# Reading a minibinder's interface with a TetR-type protein

The starting design was a helical minibinder of 92 residues, modelled against an HTH TetR-type domain-containing protein.

Target sequence: MTLLRSDAALRRDQILDAADAVFSERGITAPLDLVVTRAGVGRATLYRNFPDRAALVEALFERAIGVLESAAPAHDLFGLVEQVGLALVASPALADYWRALEPGHPAATGARERLAKLFRAPLAASQAREECRADLRPADLVLVAGMLGAALRGATPAKRRNLVRRALELLQDGLGPPRRGR

Starting binder sequence: GKKELAKYRREIKKLQRELREARKDPDGKKAPRILKRLFNALLRALLASGDDSEERQDLVDMLTDVINEYLNYQAAVEKAEKAAKKAAKKAA

Here is the predicted structure of the unmutated complex.
Amino acid sequence: MTLLRSDAALRRDQILDAADAVFSERGITAPLDLVVTRAGVGRATLYRNFPDRAALVEALFERAIGVLESAAPAHDLFGLVEQVGLALVASPALADYWRALEPGHPAATGARERLAKLFRAPLAASQAREECRADLRPADLVLVAGMLGAALRGATPAKRRNLVRRALELLQDGLGPPRRGR
Amino acid sequence: GKKELAKYRREIKKLQRELREARKDPDGKKAPRILKRLFNALLRALLASGDDSEERQDLVDMLTDVINEYLNYQAAVEKAEKAAKKAAKKAA
Repeated sequence: MTLLRSDAALRRDQILDAADAVFSERGITAPLDLVVTRAGVGRATLYRNFPDRAALVEALFERAIGVLESAAPAHDLFGLVEQVGLALVASPALADYWRALEPGHPAATGARERLAKLFRAPLAASQAREECRADLRPADLVLVAGMLGAALRGATPAKRRNLVRRALELLQDGLGPPRRGR
Repeated sequence: GKKELAKYRREIKKLQRELREARKDPDGKKAPRILKRLFNALLRALLASGDDSEERQDLVDMLTDVINEYLNYQAAVEKAEKAAKKAAKKAA
């Protein structure tokens, strides 16, 4: 029953797909007219769905985080961190937005809270199994998972995925349970 | 705690000096080992730091730089391994 979906919902998905492509190619400051052209919609349709650039970028981010939330139950903590890294290298626009969530920036408080929530359950489970540091907080994971965006330096998707795994090696060494010190 | 943070800061300075020397031989294996140790020290310093957002942001920036440099060395290793595999197949 494909006729049950509204034309507005189809239009919204078209705009978000176009925005992801344009922002990934040109950066999140790219002119919105490029999104209009790519999506094949009118300017009025775009602004009816997304009143400004911030609304469009936030919606794109929320869609990406929704995918991660749906995937989260299938992964332990480090598996979820890997999934974040894979998402960042699949979407340079997402990687740029994630970087803007660094501490000291007042914007996107809701986005930071949603990302911290993503890690809350798998972190608690990992800590209960003593598979990571007991002093980790969900906000720490938002910061360190974002560092996997460094793998964008890979020239191909396969190379980027391999670089995610290599960068995760560093994170696991530091996030694992502390060794006995003196 | 404060003792742990001071310990990691001293280790970071030592490793930064060692890394500067190791970079002089970019084909050597010292630099990637030191980068891994430096990453661990920086990460533990970050986790031991308080809510001072400026210090935490500086540590995040340094961690990002270390990851980038480490991945450069890993890319070079992967390229060399592919070349060795090709040479071994030709010799067989």

The binder rested its second and third helices on a largely helical face of the target. From helix 2, Phe39 and Leu43 covered target Leu170, Leu171, Gly174 and Leu175. From helix 3, Val60, Leu63 and Ile67 surrounded target Met147. Polar contacts flanked this nonpolar center, including a salt bridge from Arg56 to target Asp140 and hydrogen bonds from Asn68 and Asn72 to target Arg153.

All structures and changes in binding described here were predicted, and none was measured. Each step mutated the template, meaning the best design so far. Residues belong to the binder unless marked as the target's.

## 1. N40R, I67V and N68E

Together, N40R, I67V and N68E were predicted to destabilize the complex greatly. Arg40 formed a salt bridge with target Asp173, and the smaller Val67 still reached target Met147. However, Glu68 lost the asparagine's hydrogen bond to target Arg153 without forming a salt bridge, and Val60 left target Met147. Losses along helix 3 may have outweighed the new ion pair.

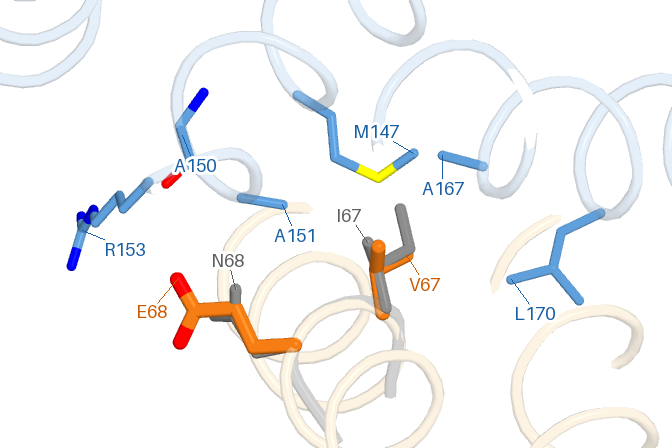
I67V and N68E near target Met147, Ala150 and Arg153, with old side chains in gray, new ones in orange and target residues in blue. Here and below, any dashes link polar atoms that lie close in one sampled model; the text goes by what most predictions agree on, which may be fewer bonds.

## 2. N40R and A75E

With N40R and A75E, predicted affinity increased. Asn40 had only grazed the target, whereas the longer, positive arginine paired with target Asp173, despite lying near target Arg179. On helix 3, Glu75 replaced an alanine with no steady contact, forming a salt bridge with target Arg153 and packing against target Leu163. Either charge pair could have contributed, and both mutations entered the template.

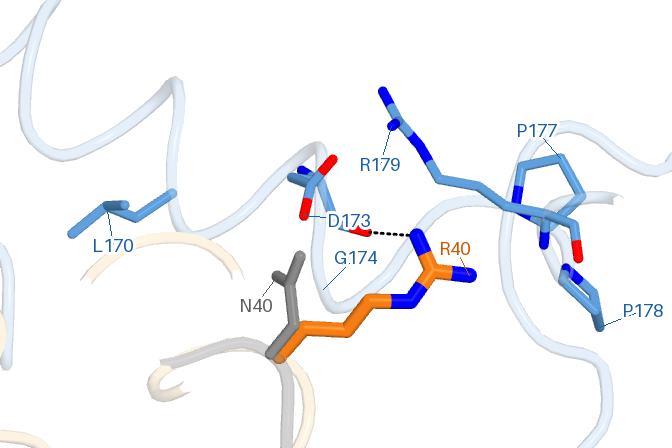
N40R beside target Asp173, Gly174 and Arg179.

## 3. K36A and R40G

The pair K36A and R40G came out far behind in the prediction. Alanine kept little of the lysine's packing on target Leu170, and glycine gave up the salt bridge to target Asp173. Glycine also favors helices poorly, so helix 2 may have lost rigidity as well as contacts.

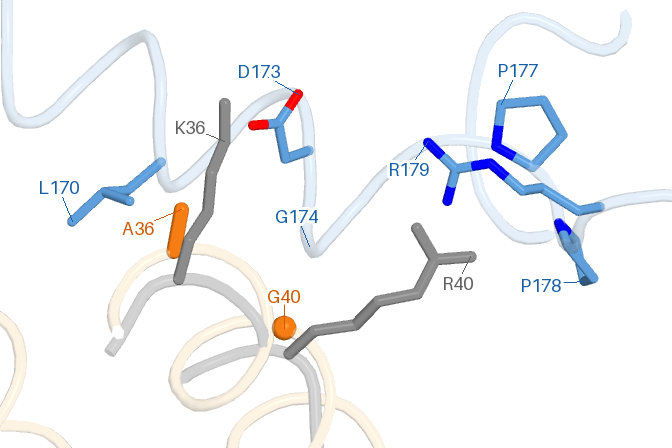
R40G and K36A near target Leu170, Asp173 and Gly174.

## 4. G1S, F39W and E75A

Combining G1S, F39W and E75A sharply decreased predicted affinity, and no reliable binding arrangement emerged. Gly1 had made no steady contact, but Phe39 had rested on target Leu170 and Leu171, where tryptophan might be too bulky. Alanine at 75 could not maintain the salt bridge to target Arg153. The cause remained unresolved.

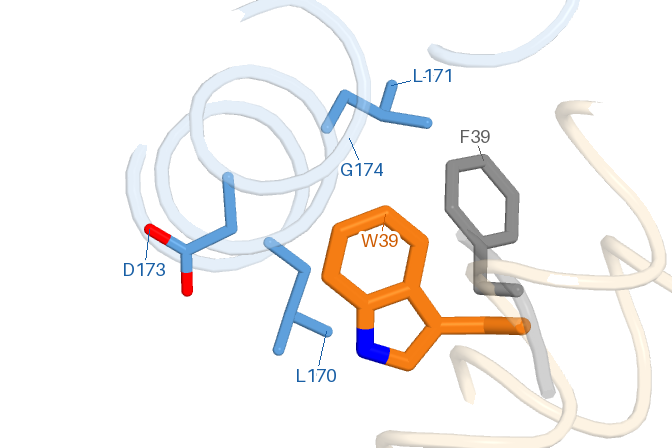
F39W beside target Leu170 and Leu171.

## 5. L63R and E75R

L63R with E75R was predicted to destabilize the complex severely, leaving its geometry uncertain. In the template's arrangement, Arg63 would bring a charge to the nonpolar contact with target Met147, and Arg75 would face target Arg153, turning attraction into repulsion. Either could have been costly.

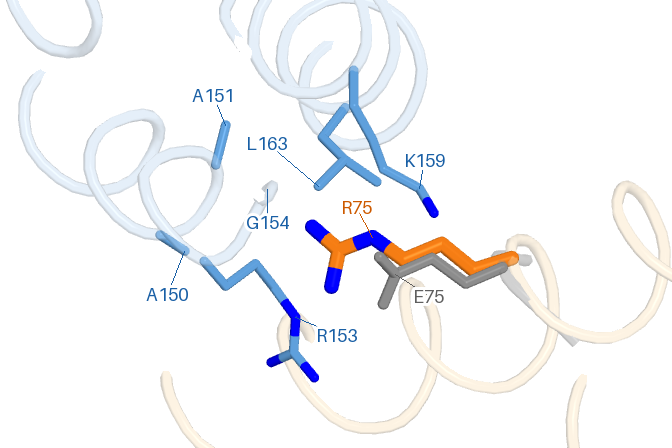
E75R near target Arg153, Lys159 and Leu163, with the variant laid onto the earlier design's pose.

## 6. K36I, R44W and N72D

After K36I, R44W and N72D, predicted affinity was essentially unchanged. Isoleucine preserved the packing on target Leu170. Trp44 lay against target Arg133, removing a like-charge pairing while keeping a hydrogen bond to the backbone of target Gly174. Asp72 turned a hydrogen bond with target Arg153 into a salt bridge. These favorable-looking contacts brought no net gain, and the template stayed.

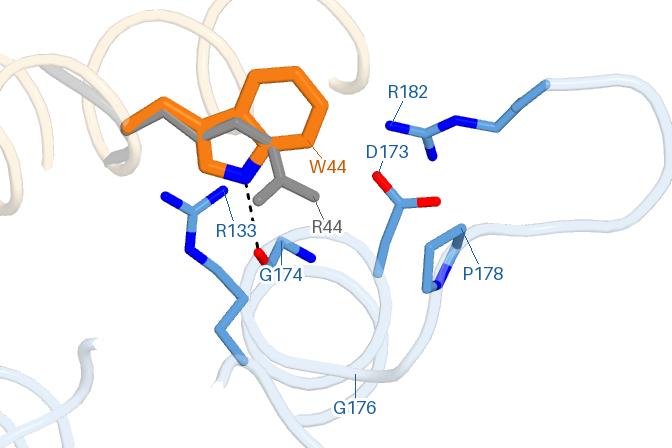
R44W near target Arg133 and Gly174.

## 7. L43R, R44E and N72H

The variant carrying L43R, R44E and N72H fell far behind in the prediction. Glu44 gained a salt bridge with target Arg133, but Arg43 placed a positive charge near that same residue while lying against target Gly174 and Leu175. His72 lost the hydrogen bond to target Arg153. Charging a nonpolar contact was a plausible source of the penalty.

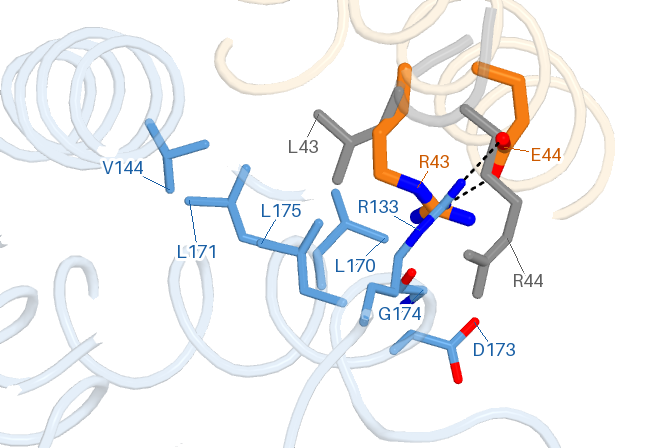
L43R and R44E near target Arg133, Gly174 and Leu175.

## 8. F39V and E78N

Predicted affinity decreased with F39V and E78N. Phenylalanine had spanned target Leu170 and Leu171, while valine reached only the first. Leu43 and Ile67 picked up contact with target Leu171, apparently without making up the loss. Near the end of helix 3, Asn78 also failed to keep the glutamate's hydrogen bond to target Asn162.

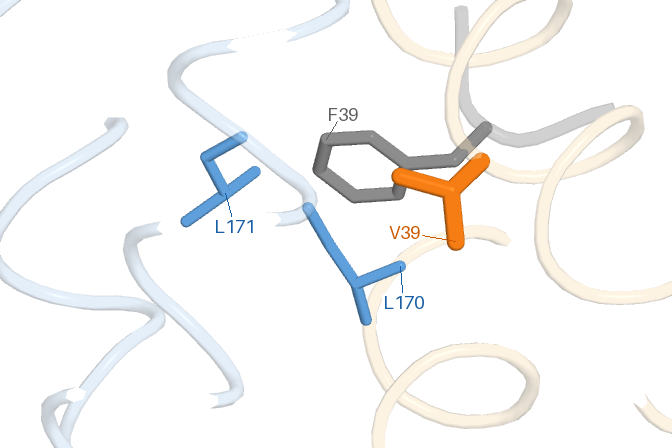
F39V beside target Leu170 and Leu171.

## 9. L43K and L63I

L43K and L63I were predicted to destabilize the complex strongly, and the binder could not be placed with confidence. Lysine, like arginine earlier, would introduce charge where leucine had covered target Gly174 and Leu175. Isoleucine kept position 63 nonpolar, though its branching near the backbone might fit target Met147 differently.

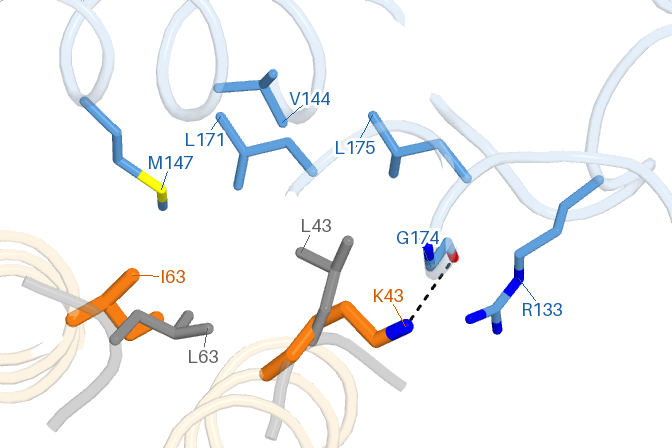
L43K and L63I near target Met147, Gly174 and Leu175.

## 10. D51E, N68S and Q74S

The combination of D51E, N68S and Q74S came out ahead in the prediction. Glu51, in the loop between helices 2 and 3, lost the aspartate's salt bridge to target Arg137. Ser68 gave up hydrogen bonds to target Arg153, and position 74 remained only loosely in touch with target Arg166. Glu75 also lost its salt bridge.

The mutated side chains therefore did not explain the gain. New backbone hydrogen bonds linking Leu47 and Ser49 to target Arg137, and packing of Arg40 on target Gly174, suggested that the binder had settled slightly differently. All three mutations were carried into the template.

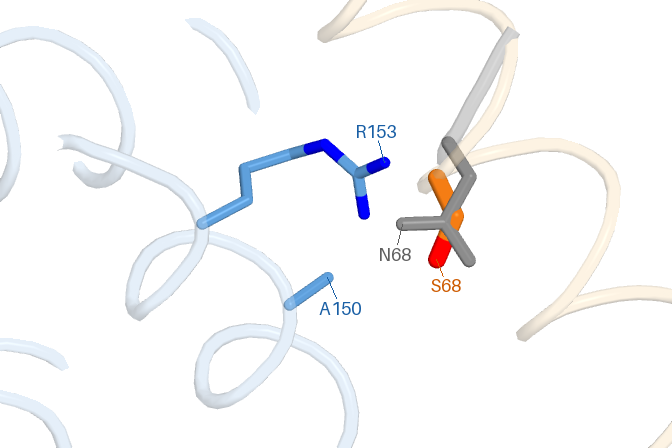
N68S beside target Ala150 and Arg153.

## 11. R20E, L43I and T64H

R20E, L43I and T64H finished about level with the template in the prediction and were not retained. Position 20, on helix 1, stayed clear of the target. Ile43 kept only target Leu175 of the leucine's three partners. Where threonine had made slight contact, His64 packed against target Arg99, Glu102 and Met147 and hydrogen-bonded to the glutamate. Gains and losses may have cancelled.

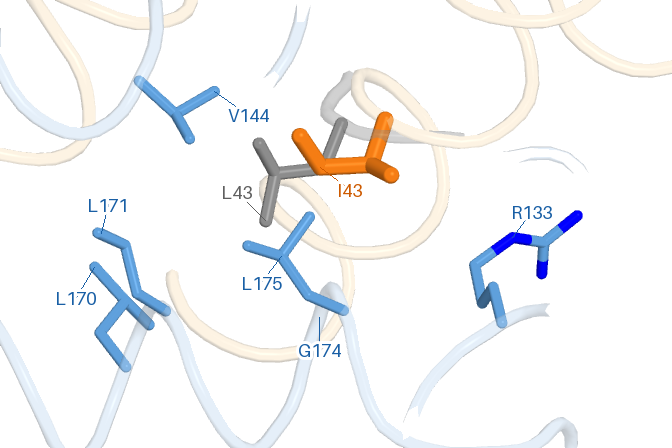
L43I near target Leu171, Gly174 and Leu175.

## 12. V60I and M62K

Introducing V60I and M62K decreased predicted affinity. The larger Ile60 stayed on target Met147 but exchanged target Glu102 for target Leu143. Position 62 had no steady contact in either form. The backbone hydrogen bond between Leu47 and target Arg137 disappeared, hinting at a subtle change in fit, though the contacts gave no clear cause.

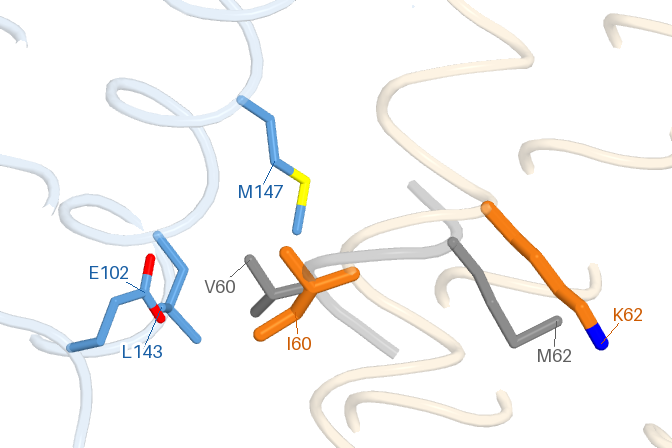
V60I and M62K with target Glu102, Leu143 and Met147.

## 13. L47V, Y70G and E78A

A large decrease in predicted affinity followed L47V, Y70G and E78A. All three shortened an interface side chain. Val47 kept target Asp135 and Leu136 but no longer packed on target Arg133 or Asp140. Gly70 removed the aromatic ring from target Leu170, and Ala78 could not hydrogen-bond to target Asn162.

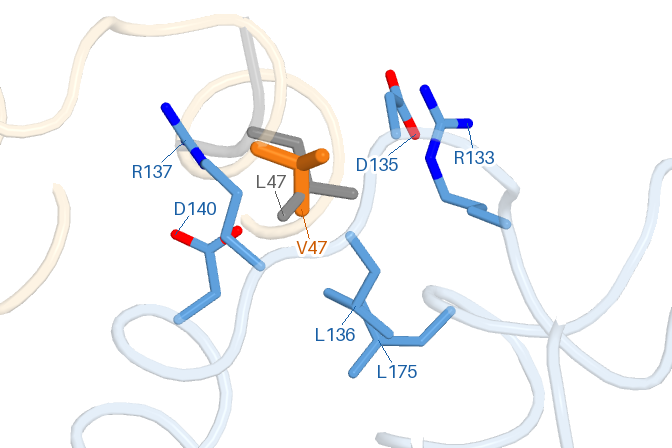
L47V near target Arg133, Asp135, Leu136 and Asp140.

## 14. F39I, T64W and S68W

F39I, T64W and S68W were predicted to destabilize the complex. Both tryptophans added packing where small residues had made little, Trp64 around target Arg99 and Met147, and Trp68 around target Ala150 and Arg153. However, Ile39 lost target Leu171 and scarcely reached target Leu170. The missing phenylalanine ring may have cost more than the added bulk returned.

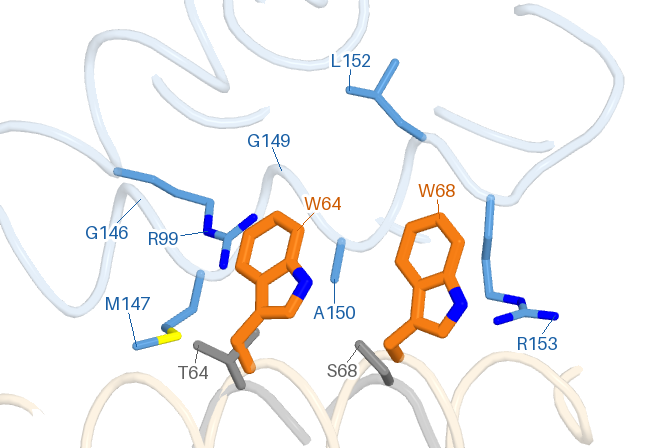
T64W and S68W near target Arg99, Met147, Ala150 and Arg153.

## 15. R56W and I67V

With R56W and I67V, the design came out far behind in the prediction. Arg56 had paired with target Asp140 and packed on target Pro103, whereas tryptophan merely brushed target Leu143. Val67 kept target Leu170 but lost target Ala167. The binder shifted, and the backbone hydrogen bonds with target Arg137 broke. Arg56 may have been an anchor, but I67V had also appeared in the large loss of step 1.

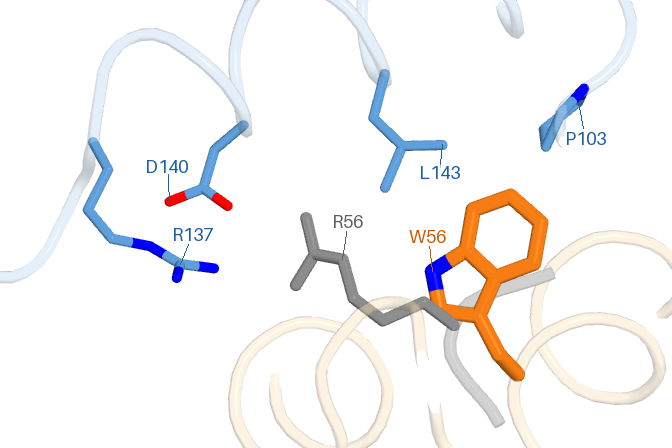
R56W near target Pro103, Asp140 and Leu143.

## 16. R40L, R56D and E75Y

Predicted affinity decreased steeply with R40L, R56D and E75Y, and the model gave no trustworthy placement. Leu40 could not form a salt bridge with target Asp173, and Asp56 would set a negative charge against target Asp140. Glu75 had been making only faint contacts, so the two lost ion pairs seemed the likelier cause.

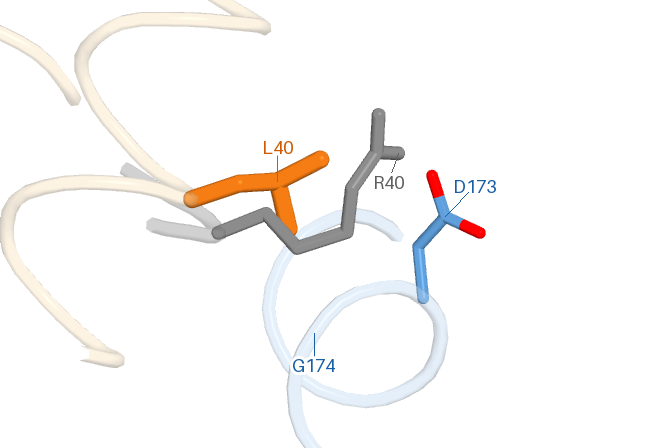
R40L beside target Asp173 and Gly174.

## 17. S49N, L71I and E78D

S49N, L71I and E78D came out behind in the prediction. Asn49 lost the backbone hydrogen bond with target Arg137. Ile71 kept target Leu163 and Ala167 and gained target Leu152, but left target Ala150, Arg153 and Arg166. Asp78 held its hydrogen bond to target Asn162 and added a salt bridge to target Arg166, which apparently did not compensate.

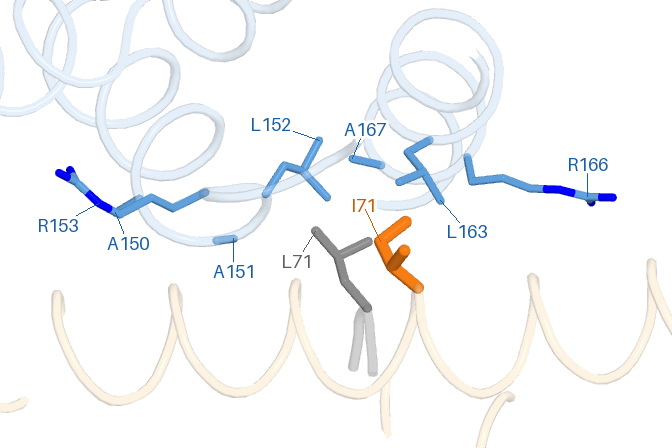
L71I near target Ala150, Leu152, Arg153, Leu163 and Ala167.

## The final design and what the target favors

The best design was the template from step 10, carrying N40R, D51E, N68S, Q74S and A75E. Its predicted affinity exceeded the starting design's, and its interface was modelled with confidence.

Final binder sequence: GKKELAKYRREIKKLQRELREARKDPDGKKAPRILKRLFRALLRALLASGEDSEERQDLVDMLTDVISEYLNYSEAVEKAEKAAKKAAKKAA

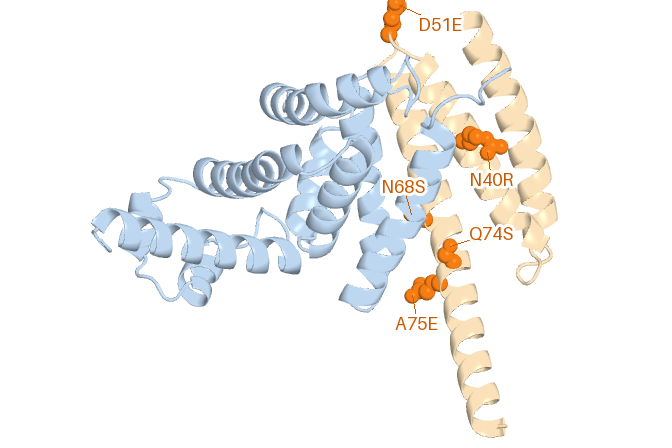
The final complex, with the target in pale blue, the binder in pale orange and side chains that differ from the start as orange spheres.

Because mutations always came in groups, preferences at single positions remain inferences. The predictions favored a well-fitted nonpolar center: Phe39 and Tyr70 on target Leu170, leucine or possibly isoleucine at 43 by target Leu175, Leu47 by target Leu136, Val60 and Leu63 on target Met147, and Ile67 and Leu71 by target Ala167.

Around that center, they favored arginines at 40 and 56, facing target Asp173 and Asp140, backbone hydrogen bonds from Leu47 and Ser49 to target Arg137, and Glu78 by target Asn162. A small serine sufficed at 68. Every variant replacing Glu75 fell behind, although its salt bridge was absent from the final model. Positions 36, 44, 64 and 72 tolerated some substitutions.

The predictions argued against positive charge at 43 or 63, shortening the central nonpolar side chains, and giving up either arginine's ion pair. An extra salt bridge or a bulky ring did not rescue designs that also disturbed the center.